Student: The target is dihydrofolate reductase from Mycoplasmatota.

Target sequence: MISIIVAISQNGVIGKGKELPWNYPEDLRYFKQVTSYHTVVMGRTTFEGIVSRLHQPLPNRHNVVVSKNPNWHYPNVTVVHDYQKFLKTPHPDEVFIIGGRNIYQEALPFAKRLYITHIHRHYEGDIYFPEVDFSQFRLIKETFCDEISFCVYERIDSN

Starting minibinder: HLSPEERERKAEAIAFLEEKIGELNRALHANERRYEAAEARGSAAGRREMRALERVEERIRRRNGEYTTAFMLLVL

A model of the two together, with the target as the first chain:
């Protein structure tokens, strides 16, 4: 099952350059709780941002990096060169798409669940989350925590 | 594998970092409100205050980024 996890500001921002414009420890804790012991899938830029801060891949997760560069590698990281093929492959375990914008955009048609942290503040940024048709999803869980909300949306099957 | 003392020190560090990040977030939000009020006045004095508040914002964001990086190293 393909899932997306993302934090989005009130004005749709998901990043500013290589960084987040906000600092919510609650969201970092939630991210760890939801994604630990699962597969996480990201673009090269997102991966490099994580390693620059942690000096390692995300611990206790199977890290998958999407890259068209056939020579790109990193110890204990799976590289995917054909992202569309990966997305179309059946995934019996839950796989989390963790960014950036292009990686989210390609995954959206395949996503069964959206784990969206709604940040109820305006933030300046230059990277925006792709447009989502929320009529295709049902809100299945919502948790309020001060100025942020943790929401889980599930795709409505048209069978 | 962490000893009981090591787990306690880690928990104390995480709580400290959360407190500091929260303080800096509140300071950032207070600074933003002052910036908006200065902007609304539309005066030369207001524009001088806006420039000063921009420098304050930069300092808060830099410090909060440092605490957040330390938090990520302990938690993620």
């Amino acid at each position: 099952m393909i899932s997306i996890i993302v934090a989005i500001s009130q004005n749709g921002v998901i990043g500013k350059g290589k960084e987040l414009p906000w600092n919510y420890p609650e969201d970092l804790r939630y991210f760890k709780q939801v994604t630990s012991y699962h597969t996480v899938v990201m673009g090269r830029t997102t991966f490099e941002g994580i390693v620059s801060r942690l000096h390692q891949p995300l611990p206790n997760r199977h890290n998958v990096v999407v890259s068209k560069n056939p020579n790109w590698h990193y110890p204990n990281v799976t590289v995917v060169h054909d992202y569309q093929k990966f997305l179309k492959t059946p995934h019996p375990d839950e796989v989390f798409i963790i960014g950036g914008r292009n990686i989210y955009q390609e995954a959206l048609p395949f996503a069964k669940r959206l784990y969206i942290t709604h940040i109820h503040r305006h933030y300046e940024g230059d990277i925006y989350f792709p447009e989502v048709d929320f009529s295709q999803f049902r809100l299945i869980k919502e948790t309020f925590c001060d100025e942020i909300s943790f929401c889980v949306y599930e795709r409505i099957d048209s069978n | 594998h962490l000893s009981p003392e090591e787990r306690e020190r880690k928990a104390e560090a995480i709580a400290f970092l959360e407190e500091k990040i929260g303080e800096l977030n509140r300071a950032l939000h207070a600074n933003e409100r002052r910036y908006e009020a200065a902007e609304a006045r539309g005066s030369a004095a207001g524009r001088r205050e806006m420039r000063a508040l921009e420098r304050v914002e930069e300092r808060i964001r830099r410090r909060n980024g440092e605490y957040t990086t330390a938090f990520m190293l302990l938690v993620l």

Tutor: Every structure and binding outcome we discuss is a computational prediction, not a measurement.

Student: The first mutant combines M72Y and L73M in the binder's second helix. M72 rests against target L28, R53 and L54, and L73 against L54. What happens?

Tutor: It underperforms the start by a wide margin in silico, and cannot be placed reliably on the target. Tyrosine may fit less well than flexible methionine, but either mutation could be responsible.

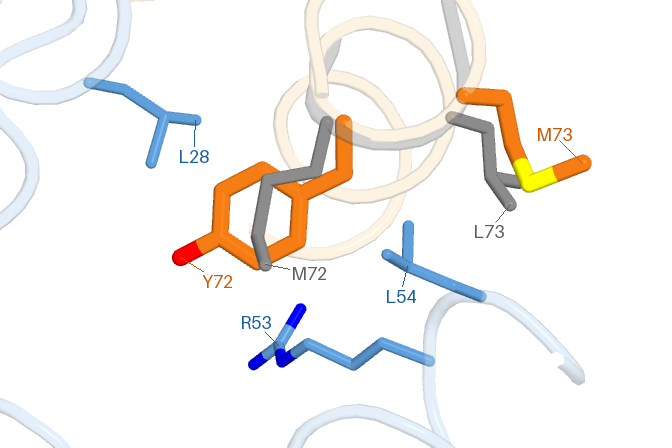
M72Y and L73M beside target L28, R53 and L54, with old side chains gray, new ones orange and target residues blue. The close-ups each come from a single predicted structure, whose polar contacts are dashed; only those that persist from model to model count as bonds in the text.

Student: What about R61Q with F71L? Binder R61 hydrogen-bonds to the target's P21 backbone, and F71 lies against target P25 and L28.

Tutor: This also underperforms heavily. Both replacements keep those contacts, while binder V75 gains target L28 and R29, and binder N64 loses target N23. Leucine may cover the nonpolar patch less fully, though the contacts give no clear explanation.

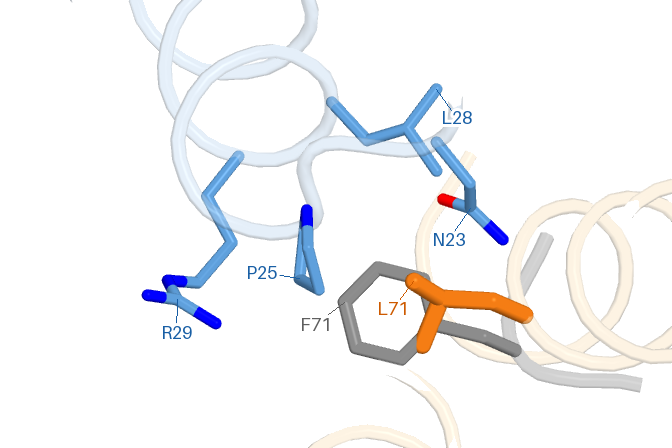
F71L with target N23, P25, L28 and R29.

Student: And E18D with N64D? E18, in the first helix, touches target P25 and forms a salt bridge with target R29. N64 touches target N23.

Tutor: The mutant underperforms badly, with no dependable binding geometry. Aspartate might be too short for the bridge, or the new charge at 64 might be unwelcome. The start remains the working design.

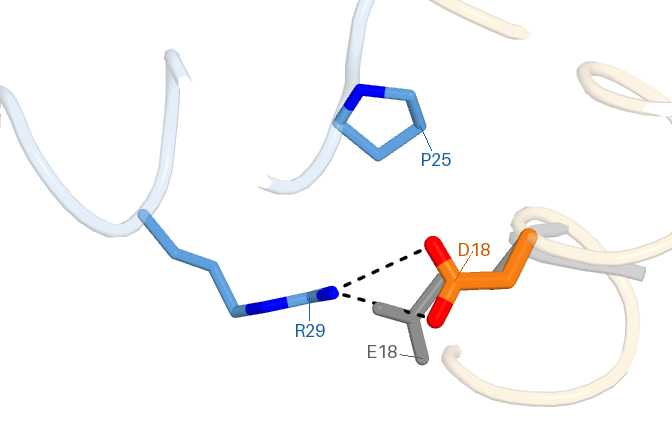
E18D with target P25 and R29.

Student: Binder H29, also in the first helix, leans on target R121 and hydrogen-bonds to it. How does H29R fare?

Tutor: It outperforms the start in silico and becomes the working design. The arginine still lies against R121, but adds a hydrogen bond to target Y24 and a salt bridge to target E147. Reaching that acid probably outweighs the repulsion between the arginines.

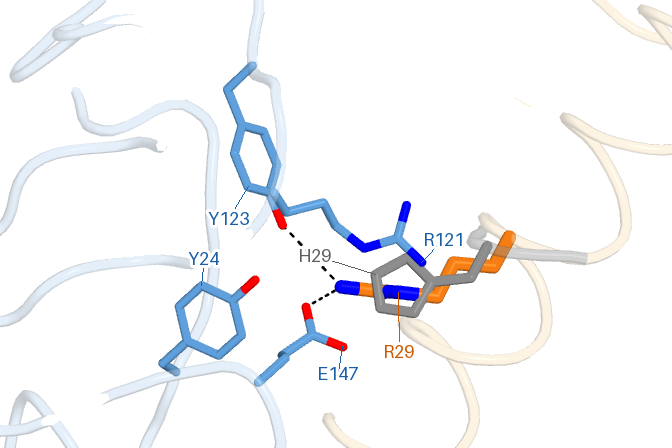
H29R with target Y24, R121, Y123 and E147.

Student: Next are T68Y and L73W, in the second helix. T68 touches and hydrogen-bonds to target N23, and L73 meets target L54.

Tutor: The mutant roughly matches the working design, so it isn't kept. Y68 loses the hydrogen bond but spreads over target N23, Y24, P25 and L28, while W73 stays on L54. Broader contact may offset the lost bond.

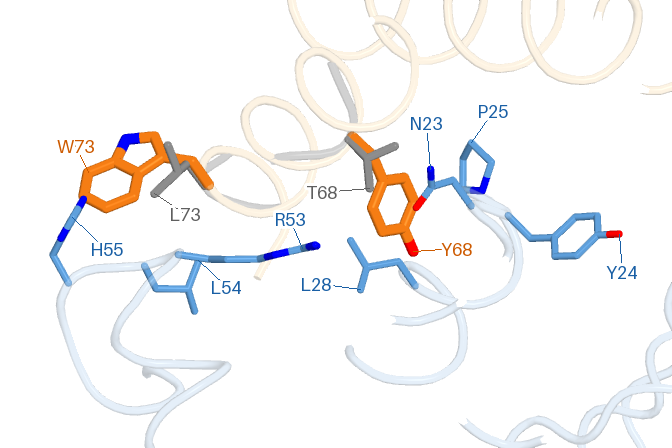
T68Y and L73W with target N23, Y24, P25, L28, R53, L54 and H55.

Student: Near the binder's end, V75 makes a backbone hydrogen bond to target K32. What does V75E do?

Tutor: It comes out about level, and is set aside. The glutamate keeps that bond and forms salt bridges with target R29 and K32, but binder L76 loses target L54. Exposed salt bridges often add little, because water already satisfies the charges.

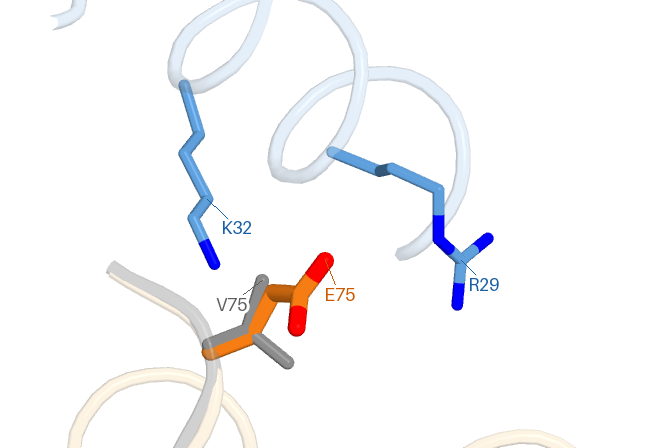
V75E with target R29 and K32.

Student: Suppose the binder takes R29L, replacing the arginine that contacts target Y24, R121 and E147.

Tutor: That underperforms by a long way. Leucine only grazes R121. It removes the repulsion, but also the hydrogen bond and salt bridge, which presumably matter more.

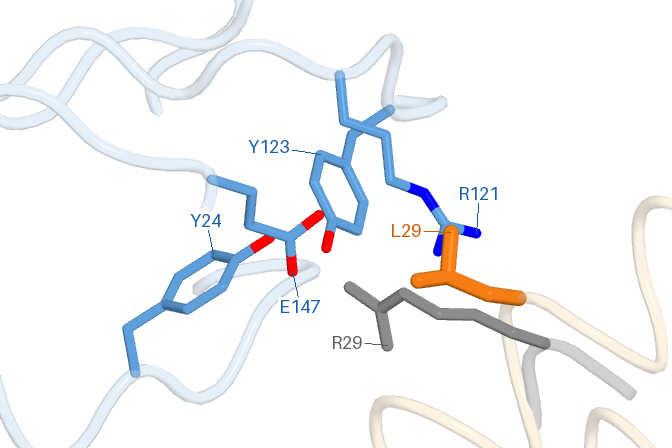
R29L with target Y24, R121, Y123 and E147.

Student: How about N25Y with G65D? Binder N25 hydrogen-bonds to the target's N23 backbone, and the backbone of binder G65 bonds to target R53.

Tutor: The pair underperforms sharply. Y25 loses the bond and merely brushes target W22, N23, Y24 and Y123. D65 forms a salt bridge with R53 but sits near the target's acidic E19. Either the lost bond or that repulsion could be costly.

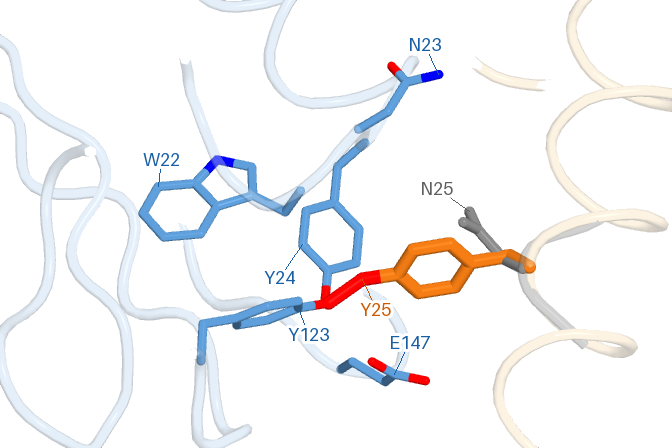
N25Y with target W22, N23, Y24, Y123 and E147.

Student: Now the binder takes R29K and R61M. Its R29 contacts target Y24, R121 and E147, and its R61 only skims target P21 in this design.

Tutor: In silico, it underperforms severely. Lysine keeps the E147 bridge but loses Y24 and R121. M61 settles against P21, and binder L76 loses target L28. Arginine's flat, bond-rich tip may offer more than charge, although R61M could share the blame.

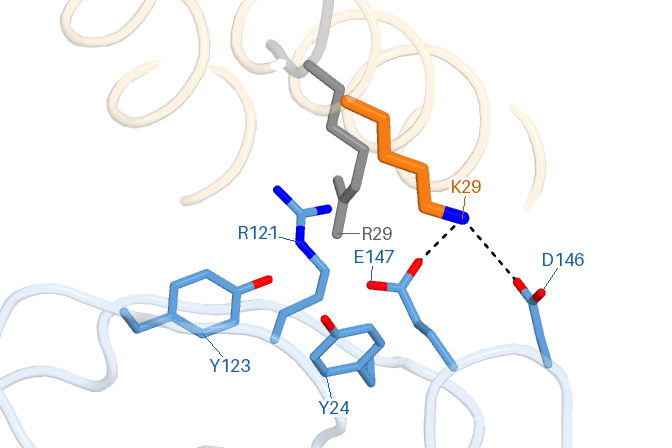
R29K with target Y24, R121, Y123, D146 and E147.

Student: And T68I with F71W? T68 bonds to target N23, while F71 covers target P25 and L28.

Tutor: It greatly underperforms, and no trustworthy complex emerges. Isoleucine cannot make the side-chain hydrogen bond and tryptophan may be too bulky, but their effects can't be separated.

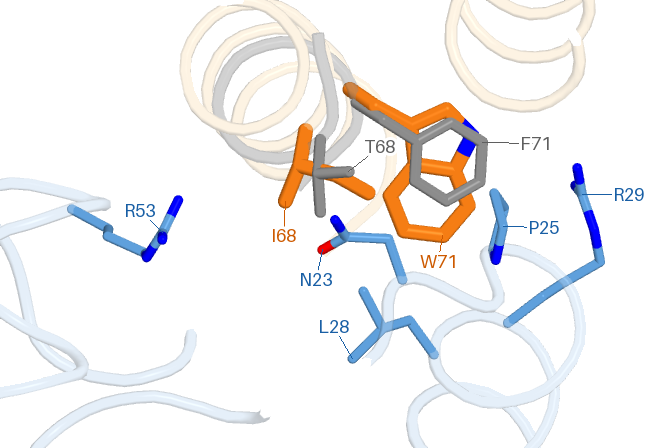
F71W and T68I with target N23, P25, L28, R29 and R53.

Student: What if V75E is paired with L76F? V75 bonds to target K32. L76, the binder's last residue, touches target L28 and L54 and makes a backbone hydrogen bond to target R61.

Tutor: This mutant outperforms the working design and replaces it. E75 again bridges to target R29 and K32. F76 gives up target L54 and R61, but nestles among L28, F31, K32, L58 and P59. Since V75E alone made little difference, the ring's fit in this largely nonpolar pocket probably supplies the gain, perhaps with the glutamate's help.

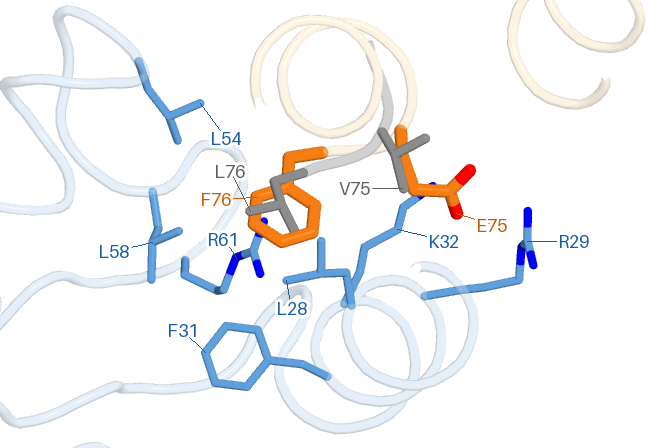
L76F and V75E with target L28, R29, F31, K32, L54, L58 and R61.

Student: F71Y adds a hydroxyl to the ring lying on target P25 and L28. How does that go?

Tutor: It underperforms. Tyrosine keeps both contacts and adds a hydrogen bond to the P25 backbone, so the contacts don't explain the decline. Perhaps that bond doesn't repay the cost of stripping water from the hydroxyl.

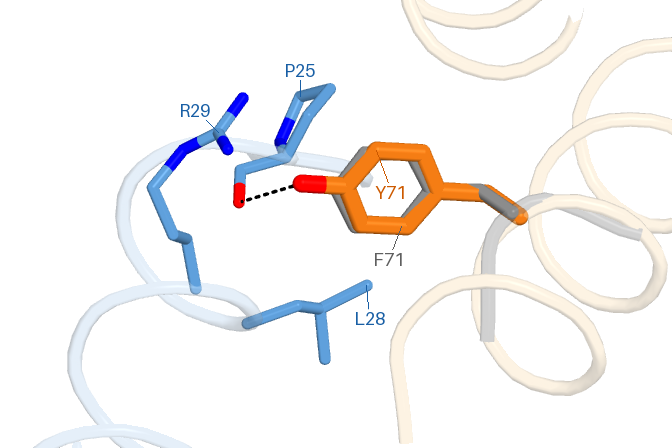
F71Y with target P25, L28 and R29.

Student: Binder R29 currently lies against target R121 and pairs with target E147. What about R29N?

Tutor: It underperforms too. Asparagine still touches R121 but loses the salt bridge. Like histidine and leucine, it seems to lack the reach and charge that E147 calls for.

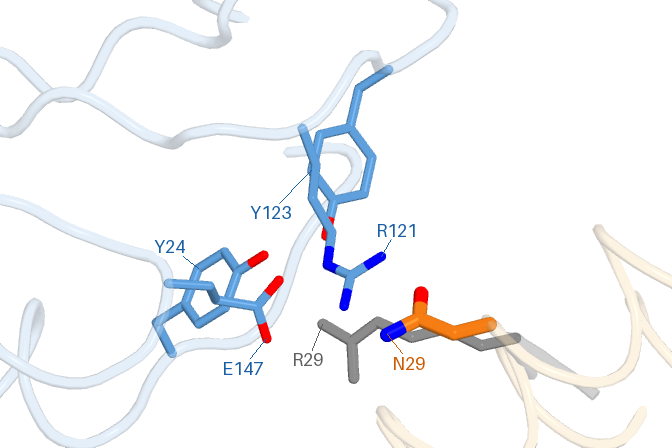
R29N with target Y24, R121, Y123 and E147.

Student: What does T68H do, replacing the threonine bonded to target N23?

Tutor: It underperforms by a large margin. Histidine keeps a hydrogen bond to N23 and adds contact with target L28 and R53, while binder N64 gains bonds to N23. Nothing there explains the drop, so additional contacts don't guarantee better predicted binding.

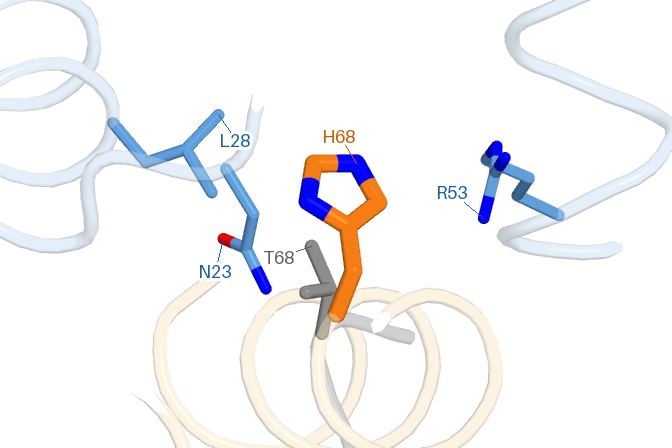
T68H with target N23, L28 and R53.

Student: Then G65N with L73V? G65 bonds through its backbone to target R53, and L73 touches target L54.

Tutor: The mutant outperforms the working design in silico, and both mutations carry forward. N65 keeps the R53 bond and adds one to target N23, while V73 makes only glancing contact with R53 and L54. A neutral amide plausibly suits a spot where aspartate lay near target E19's like charge, but neither mutation appears alone.

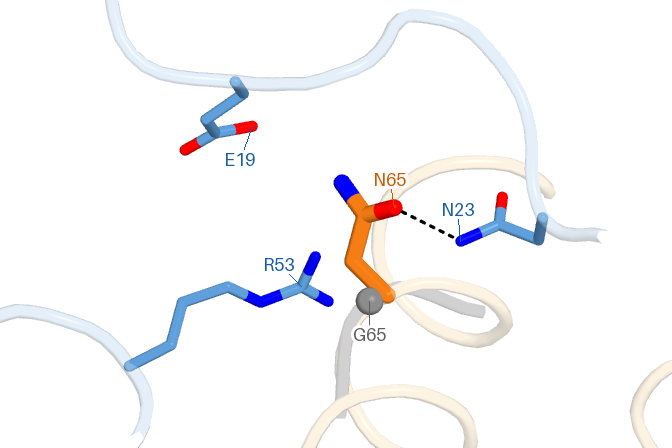
G65N with target E19, N23 and R53.

Student: Consider E32I with E75K. Binder E32 forms a salt bridge with target R121, and E75 with target R29 and K32.

Tutor: It underperforms drastically, leaving the binder's placement uncertain. Isoleucine removes an acid facing a positive charge, and lysine would set positive against positive. Either could be damaging.

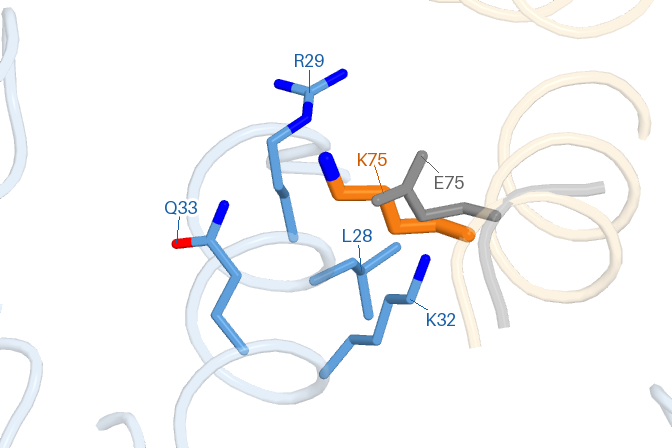
E75K laid onto the earlier design's pose, with target L28, R29, K32 and Q33.

Student: And R7Q? R7, early in the first helix, has no lasting contact with the target.

Tutor: Performance is essentially unchanged, and the working design stays. Glutamine makes no lasting contact either, as might be expected away from the interface.

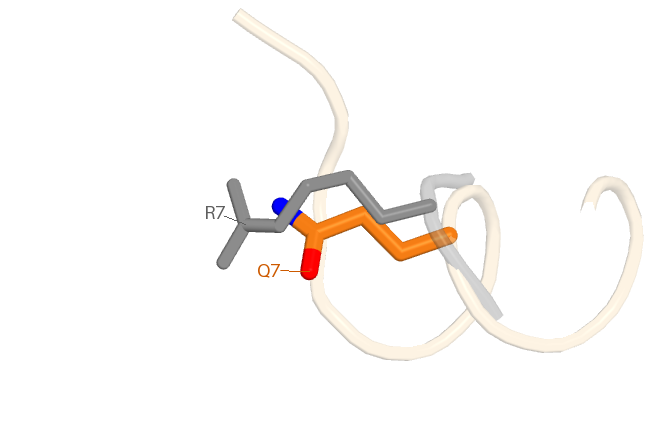
R7Q, with no target residue close enough to draw.

Student: What about T68D, again replacing the threonine that bonds to target N23?

Tutor: It underperforms steeply. Aspartate gains a salt bridge with target R53, but both it and binder N65 lose their hydrogen bonds to N23, although binder N64 gains one. Disturbing that network may cost more than the bridge returns.

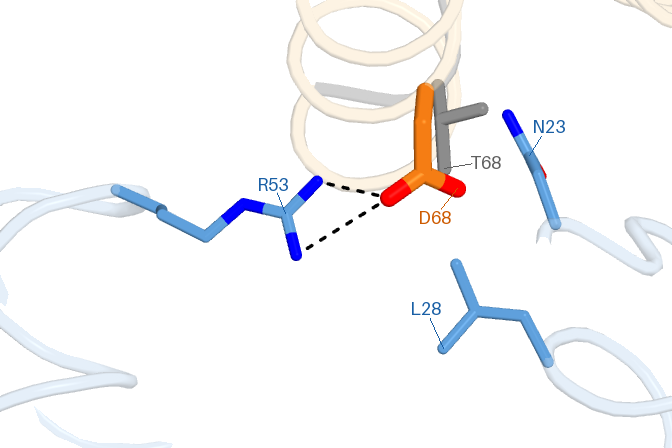
T68D with target N23, L28 and R53.

Student: Which design is best overall?

Tutor: The one carrying H29R, G65N, L73V, V75E and L76F. It far outperforms the start in silico, with a confidently predicted interface.

Final sequence: HLSPEERERKAEAIAFLEEKIGELNRALRANERRYEAAEARGSAAGRREMRALERVEERIRRRNNEYTTAFMVLEF

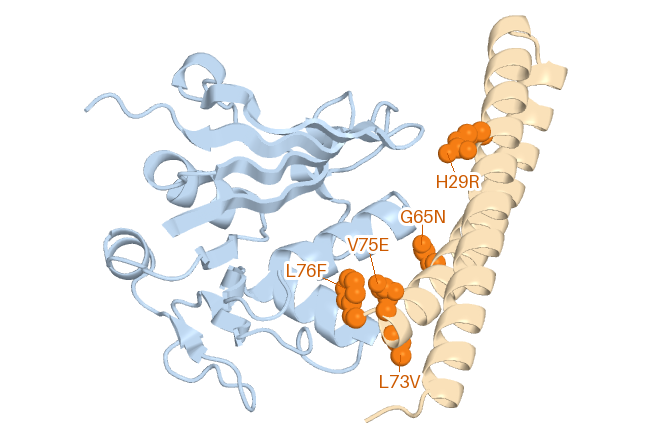
The final complex, with the target pale blue, the binder pale orange and side chains that differ from the start as orange spheres.

Student: So what does this target want from a binder?

Tutor: The predictions favor nonpolar side chains around target L28: binder F71 against P25 and L28, M72 against L28 and L54, and F76 reaching L58 and P59. Around target N23 they favor small, neutral hydrogen-bonding residues, namely binder N25, N65 and T68. At binder position 29 they prefer arginine, which reaches target E147. Binder glutamates 18, 32 and 75 face the target's positive charges, although E75 adds little alone. Position 73 appears more forgiving.

The predictions argue against histidine or aspartate at 68, tyrosine at 71, and shorter, neutral residues at 29. Shortening, removing or reversing the acids also looks risky, though that evidence comes only from paired mutations.